User: This antibody Fv is designed against the bacterial endolytic transglycosylase MltG. How does it sit on its target?

Target: MVKKLPVDQQKDLSLHQIVTLASIIEKETGAAYERPFIAGVFLNRLQKKMRLQSDPTVIYGIEGFNGNITKNDLRRPTPYNTYVISGLPPGPICSPGKEALEAVLFPAETRALYFVSRNDGTHTFSNSLKEHNRAVRKYQKRVKRENKK

Starting design: VH: QVQLLESGGKLVKPGGSLRLSCAASGFNIDDFSFIWIRQAPGKGLEWISYIRTMINFAIYADSLMGRFTISRDNAKNSLYLQMNSLRTEDTAVYYCARGAAIEYVGLFYVPTIAHWGQGTLVTVSS VL: DIVMTQSPLSLPVTPGEPASISCRSSQSLLDPLLGAQLEWYLQKPGQSPQLLIYLASKRDSGVPDRFSGSGSGTDFTLKISRVEAEDAGVYYCMQHRPRQRTFGGGTKVEIK

Predicted starting complex, target first:
Amino acid sequence: MVKKLPVDQQKDLSLHQIVTLASIIEKETGAAYERPFIAGVFLNRLQKKMRLQSDPTVIYGIEGFNGNITKNDLRRPTPYNTYVISGLPPGPICSPGKEALEAVLFPAETRALYFVSRNDGTHTFSNSLKEHNRAVRKYQKRVKRENKK
Amino acid sequence: QVQLLESGGKLVKPGGSLRLSCAASGFNIDDFSFIWIRQAPGKGLEWISYIRTMINFAIYADSLMGRFTISRDNAKNSLYLQMNSLRTEDTAVYYCARGAAIEYVGLFYVPTIAHWGQGTLVTVSS
Amino acid sequence: DIVMTQSPLSLPVTPGEPASISCRSSQSLLDPLLGAQLEWYLQKPGQSPQLLIYLASKRDSGVPDRFSGSGSGTDFTLKISRVEAEDAGVYYCMQHRPRQRTFGGGTKVEIK
């Protein structure tokens, strides 16, 4: 059972923000067992005041999305685009499932700040941009996926 | 050094309420996860609830039926357990514990329960 | 929900002799990235519990090497190669798959 805490000072994520983050995790592709690790990356980025840089949040703002995210799409200043805004979008980008919500509530403990698809339903994680860019070149034929930092 | 000190345990009548405190010293509670665990006299350990950093929501054991509420006050570096509608089966020593993360594989950590308070006794009796 | 079953419930041991404690889970505790999500705790008389083993087989800092853990995804064993008087207490296994923590019922080790 999940329940909002009665707190004197609110410095943590609200329920709305938890659901918003879970909606982003729901739209990230990957193996179900990796969702807590993806959640861990996003929570680390929020703690370090890094932009989330999540492709699903860019796609959500695109009417008539054709399957390709362009450099202009990444720069488009929509309220949801986490390549542009700091922190979480104003609200969820989908209805998150139980497993995505649980991944936010029980994230993996990690220092990872980046992840990139290995194109087999799993991801490679890293904590430096240099290592991330190396992984992008290894697993992605197009450079755009490196921006998940 | 790292210390957790539970307090507030006492004798309470059935149907009553009680608030337990867990004062942390040697570290900032906003950087860690916390667990409340209880142990009825002569019985085993039972986890009650879990709360982590950056999330102001807790997960509770279903057996508590919504009667307990954990909270965090970062300014006072303290955790609380509000217990309502107390029953005789709630009689136990209540522990506050800090989650610890042990490095396992480079970037990943394994959570454990490495720092326990001494516990505070709650007795629910007529 | 995951059920954790320990055996034996009580284990009288002569000092210097080995001891073996079994823990079985109703579901696999193996995480593909983190390994076996199984820990062992010791609660000595009058004390709060202390961590002994994590990841089924790794000793926490300061734990004597007479303690060893082993196991598969559902069947786990804690061994004490030579029991000492200070090892008396109740041993608990615990699983921590993401949603909850579940303790085994405990094994009371008594020094005879």

Model: Every structure and outcome here is predicted, with no measured binding behind it. Numbering runs sequentially along each chain; HC and LC mark heavy- and light-chain residues, and unmarked residues are the target's.

In CDR-H3, HC G106, L107 and Y109 make backbone hydrogen bonds with target E109 to R111, while HC F108 rests against target F37, T110 and F125. CDR-H2 lies along the target's N-terminal stretch. CDR-L1 covers target Y33 and F37, and LC R99 forms a salt bridge with target E102.

User: Is binding preserved, improved or reduced following HC R52→P and HC G106→L?

Model: Greatly reduced, in the prediction. HC R52 originally touches P107, and the HC G106 backbone bonds to R111. The variant has no reliable pose, so explanations are inferences: proline may distort CDR-H2, or leucine may crowd CDR-H3.

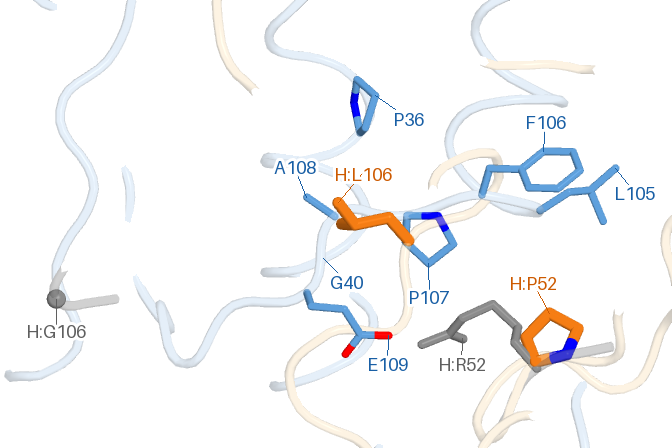
HC R52→P and G106→L overlaid on the earlier pose, with old side chains gray, new ones orange and target residues, including G40 and P107, blue. In every panel, a dashed line is a polar contact in that particular model; the discussion ignores those that don't recur across predictions.

User: Suppose someone swaps in HC F57→Y and HC Y109→N. Is that an upgrade?

Model: No, a large predicted downgrade, with no dependable placement. HC F57 sits against L15 and I18, where a hydroxyl may be unwelcome. Asparagine probably cannot replace the HC Y109 ring lying across target E109 to R111.

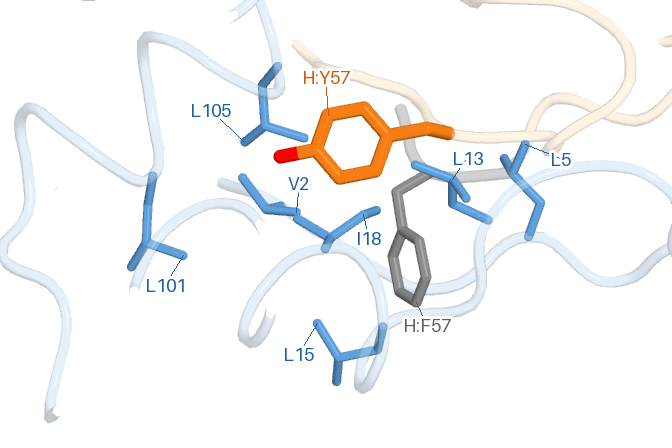
HC F57→Y overlaid on the earlier pose near target L15 and I18.

User: Does HC F57→S with LC R101→Y retain, exceed or fall short of the starting binding?

Model: It is predicted to fall short. Serine gives up a ring's hydrophobic packing, while LC R101 has no consistent contact to lose. The new pose is uncertain, and either mutation could be responsible.

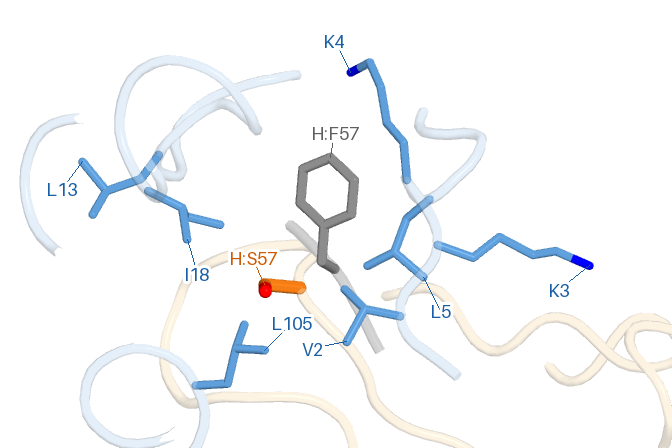
HC F57→S overlaid on the earlier pose near target V2, I18 and L105.

User: What happens to binding following LC L33→I and LC R99→K?

Model: Predicted binding improves, making this the best design so far, and both mutations carry forward. LC I33 keeps the contacts with target Y33 and F37. In CDR-L3, LC K99 keeps the E102 salt bridge, adds contact with F106 and no longer sits close to target K98. Less repulsion between positive charges may help, though neither mutation is isolated.

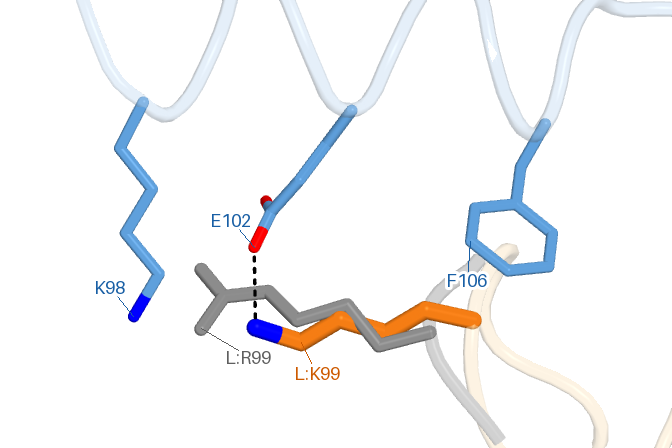
LC R99→K beside target K98, E102 and F106.

User: Would HC R52→S with HC F108→L be an upgrade?

Model: No, a steep computed downgrade. In the best design so far, HC R52 touches P107 and pairs with E109, a salt bridge serine cannot make. Leucine may also fit between F37 and F125 less well than a flat ring. No trustworthy pose emerges to separate these ideas.

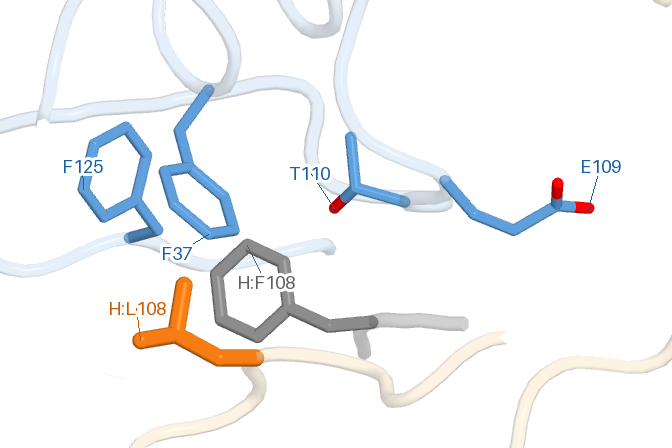
HC F108→L among target F37, T110 and F125.

User: How does HC G106→R with LC P98→S compare with the best design so far?

Model: Its predicted binding falls far short, and its placement is unresolved. HC G106 brings its backbone up to R111, so arginine may add unwanted bulk and charge. LC P98 makes no regular contact but could support its loop's shape.

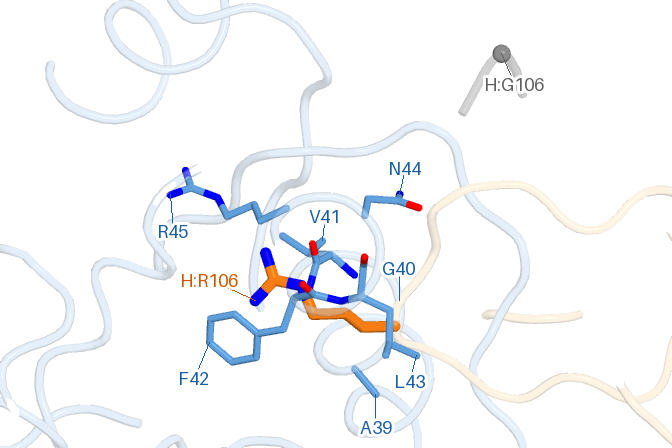
HC G106→R overlaid on the earlier pose near target A39 to R45.

User: Is binding preserved, improved or reduced with HC L107→D and LC D31→E?

Model: Sharply reduced, as modelled. HC L107 lies against F125, S126 and N127, whereas LC D31 only grazes F37. Burying a charge in place of leucine is a plausible cost, but there is no reliable pose to show it.

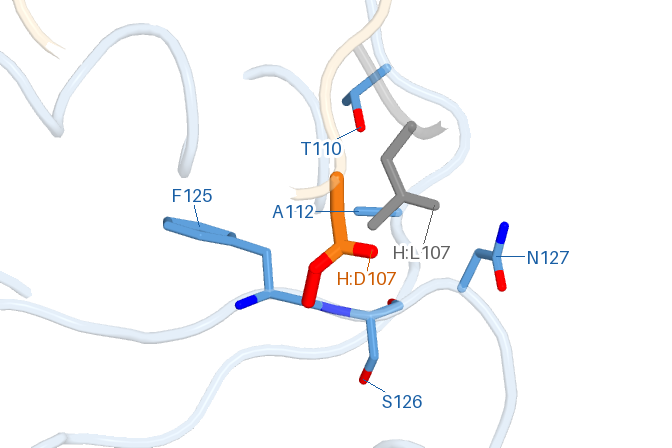
HC L107→D beside target F125, S126 and N127.

User: Suppose HC M54→V and LC K99→D go in. An upgrade?

Model: No, a predicted downgrade. HC M54 touches L43 and shares a backbone hydrogen bond with L13; valine merely brushes D12. LC D99 loses both the E102 salt bridge and the F106 contact, as might be expected when one acid faces another.

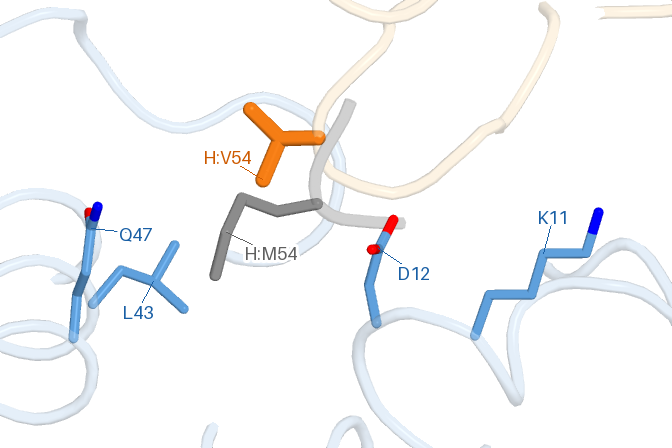
HC M54→V near target D12, L43 and Q47.

User: Does HC N56→D with LC I33→L retain, exceed or fall short of the current binding?

Model: It falls far short in the prediction, without a settled pose. HC N56 touches D12, so aspartate may be repelled there. That is the likelier cause, since the LC mutation only restores the starting leucine.

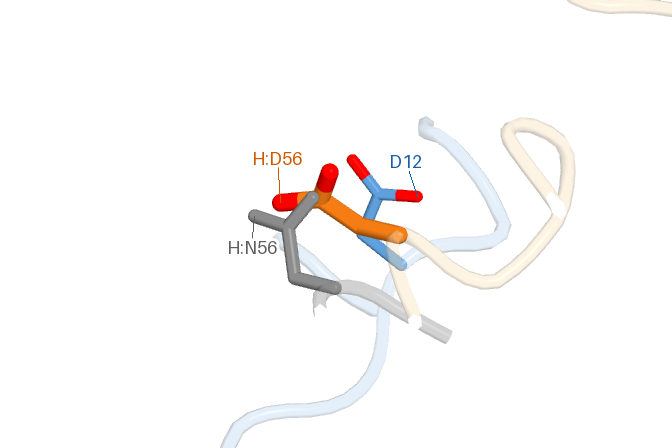
HC N56→D overlaid on the earlier pose beside target D12.

User: How does binding respond to HC I55→F, HC F57→S and LC D31→H?

Model: It is predicted to improve, and all three join the best design so far. The pose shifts. HC I55 contacts V104 and L105, while its phenylalanine replacement reaches K11, L13, I18 and L105. HC S57 gives up L15 and I18, but hydrogen-bonds to the L105 backbone and touches F106. LC H31 now rests on F37. Elsewhere, HC R52 gains a bond to the P107 backbone and HC M54 loses its bond to L13.

The same serine appears in an earlier, poorer variant, so its value may depend on its partners, perhaps the new ring at HC 55.

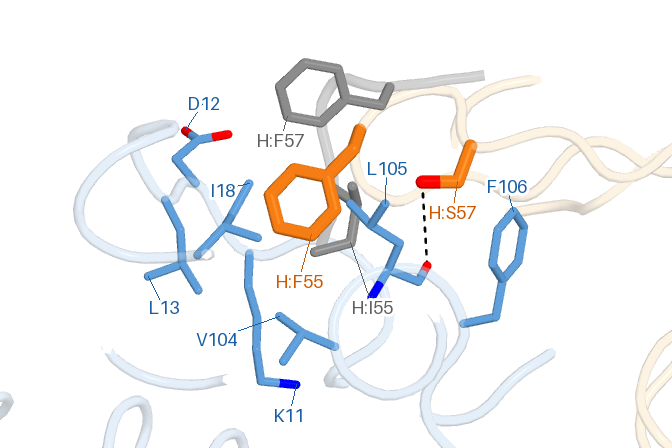
HC I55→F and F57→S among target L13, I18, L105 and F106.

User: Would HC L107→F, HC F108→L and LC I33→E make an upgrade?

Model: No, a major predicted downgrade, with no credible pose. Exchanging the two HC side chains may spoil their fit around F125, despite keeping both hydrophobic. Glutamate also puts a charge where LC I33 meets the rings of target Y33 and F37.

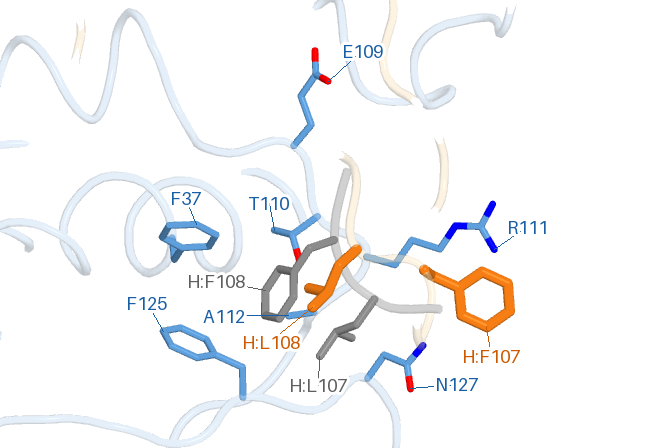
HC L107→F and F108→L overlaid on the earlier pose near target F37 and F125.

User: Where does HC S33→D with LC H31→F and LC L34→P stand against the best design so far?

Model: Far short in computed binding. The pose moves: LC F31 meets target Y33 instead of F37, LC I33 loses Y33, and HC F55 loses I18. LC P34 keeps the F37 contact but may reshape CDR-L1. HC D33 only skims L5, from a position with no steady contact before.

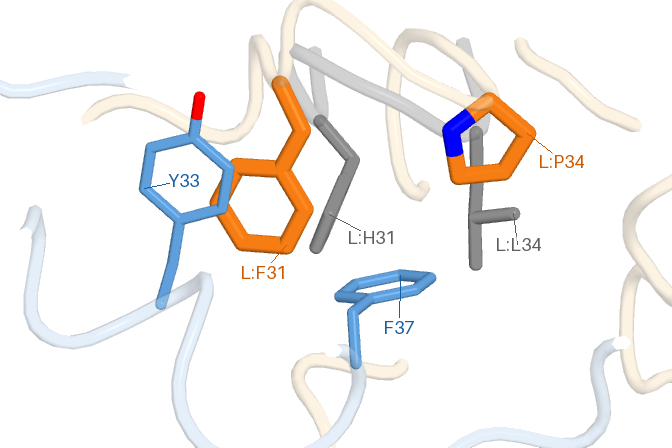
LC H31→F and L34→P beside target Y33 and F37.

User: Is binding preserved, improved or reduced following HC D30→G and HC F108→I?

Model: Heavily reduced, by prediction, leaving the pose in doubt. HC D30 hardly reaches Q10, so suspicion falls on replacing the HC F108 ring with a branched side chain, although glycine could also loosen CDR-H1.

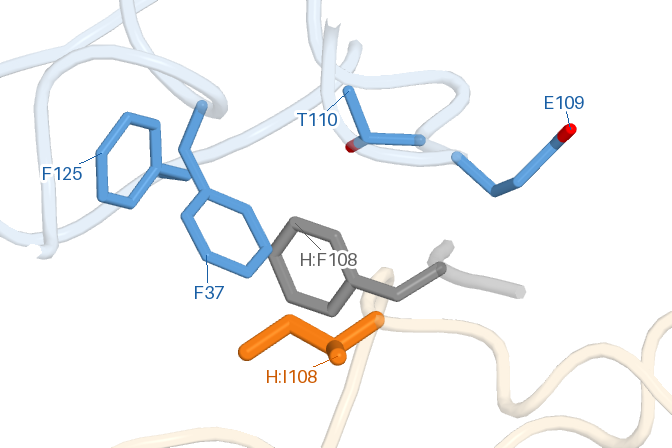
HC F108→I among target F37, T110 and F125.

User: Suppose someone swaps in HC A58→V and LC Q100→K. Is that an upgrade?

Model: No, more of a wash in the prediction, and neither is kept. Both positions look peripheral: HC 58 just brushes F106 either way, and LC 100 has no lasting contact before or after.

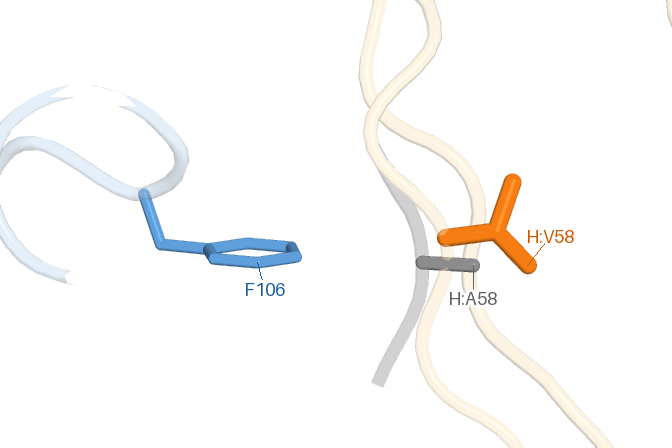
HC A58→V near target F106.

User: Does HC D31→Y with HC F108→A retain, exceed or fall short of the current binding?

Model: It is expected to fall far short. HC D31 has no steady contact, while alanine at HC 108 probably leaves a gap between F37 and F125. The variant cannot be placed with confidence.

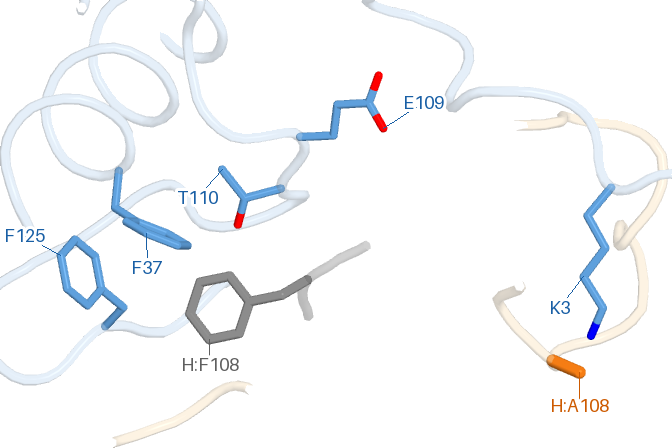
HC F108→A overlaid on the earlier pose near target F37, T110 and F125.

User: What happens to binding with HC M54→R and HC I59→M?

Model: Predicted binding improves, and both are kept. HC 54 trades contact with P107 for Q10 and L43; arginine forms no salt bridge, so its reach may matter more than its charge. HC 59 stays on F106. HC F55 loses I18 but gains a backbone hydrogen bond to D12, and HC A101 gains one with K3. Neither mutation can take sole credit.

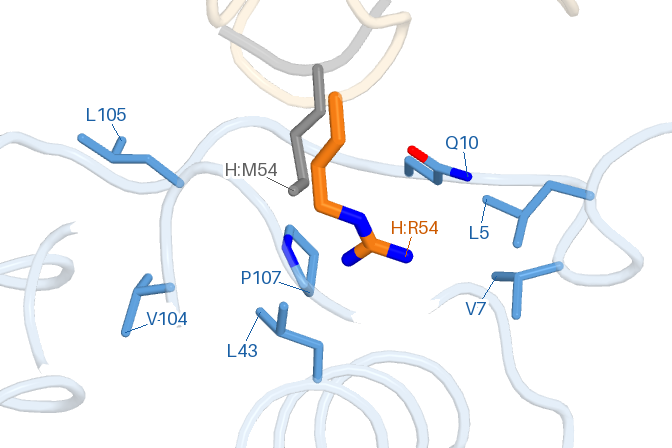
HC M54→R near target Q10, L43 and P107.

User: Which design is best overall?

Model: The one combining HC M54→R, I55→F, F57→S and I59→M with LC D31→H, L33→I and R99→K. Its predicted binding is far better than the starting design's, with moderate confidence in the interface.

Final design: VH: QVQLLESGGKLVKPGGSLRLSCAASGFNIDDFSFIWIRQAPGKGLEWISYIRTRFNSAMYADSLMGRFTISRDNAKNSLYLQMNSLRTEDTAVYYCARGAAIEYVGLFYVPTIAHWGQGTLVTVSS VL: DIVMTQSPLSLPVTPGEPASISCRSSQSLLHPILGAQLEWYLQKPGQSPQLLIYLASKRDSGVPDRFSGSGSGTDFTLKISRVEAEDAGVYYCMQHRPKQRTFGGGTKVEIK

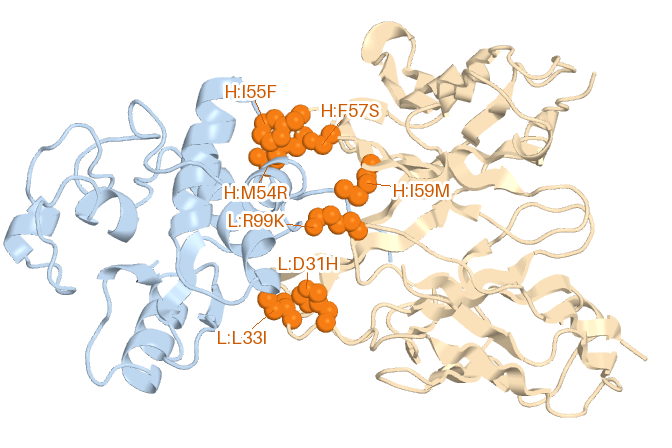
The whole final complex, with the target pale blue, the binder pale orange and side chains that differ from the start as orange spheres.

User: What does this target want from a binder?

Model: The mutations come in groups, so single-position preferences are inferences. The predictions favor an intact CDR-H3 bonded along target E109 to R111: glycine at HC 106, leucine at HC 107, phenylalanine at HC 108 between F37 and F125, and tyrosine at HC 109.

In CDR-H2, they favor arginine at HC 52 for E109, a long side chain at HC 54, and an aromatic HC 55 paired with a small hydrogen-bonding HC 57 near L105. They also favor uncharged packing from LC 31 to 34 against target Y33 and F37, and lysine at LC 99 opposite E102.

They disfavor bulk at HC 106, losing the ring at HC 108, proline at HC 52 or LC 34, and acids at HC 56, HC 107, LC 33 or LC 99, where the target offers either hydrophobic surface or an acid of its own.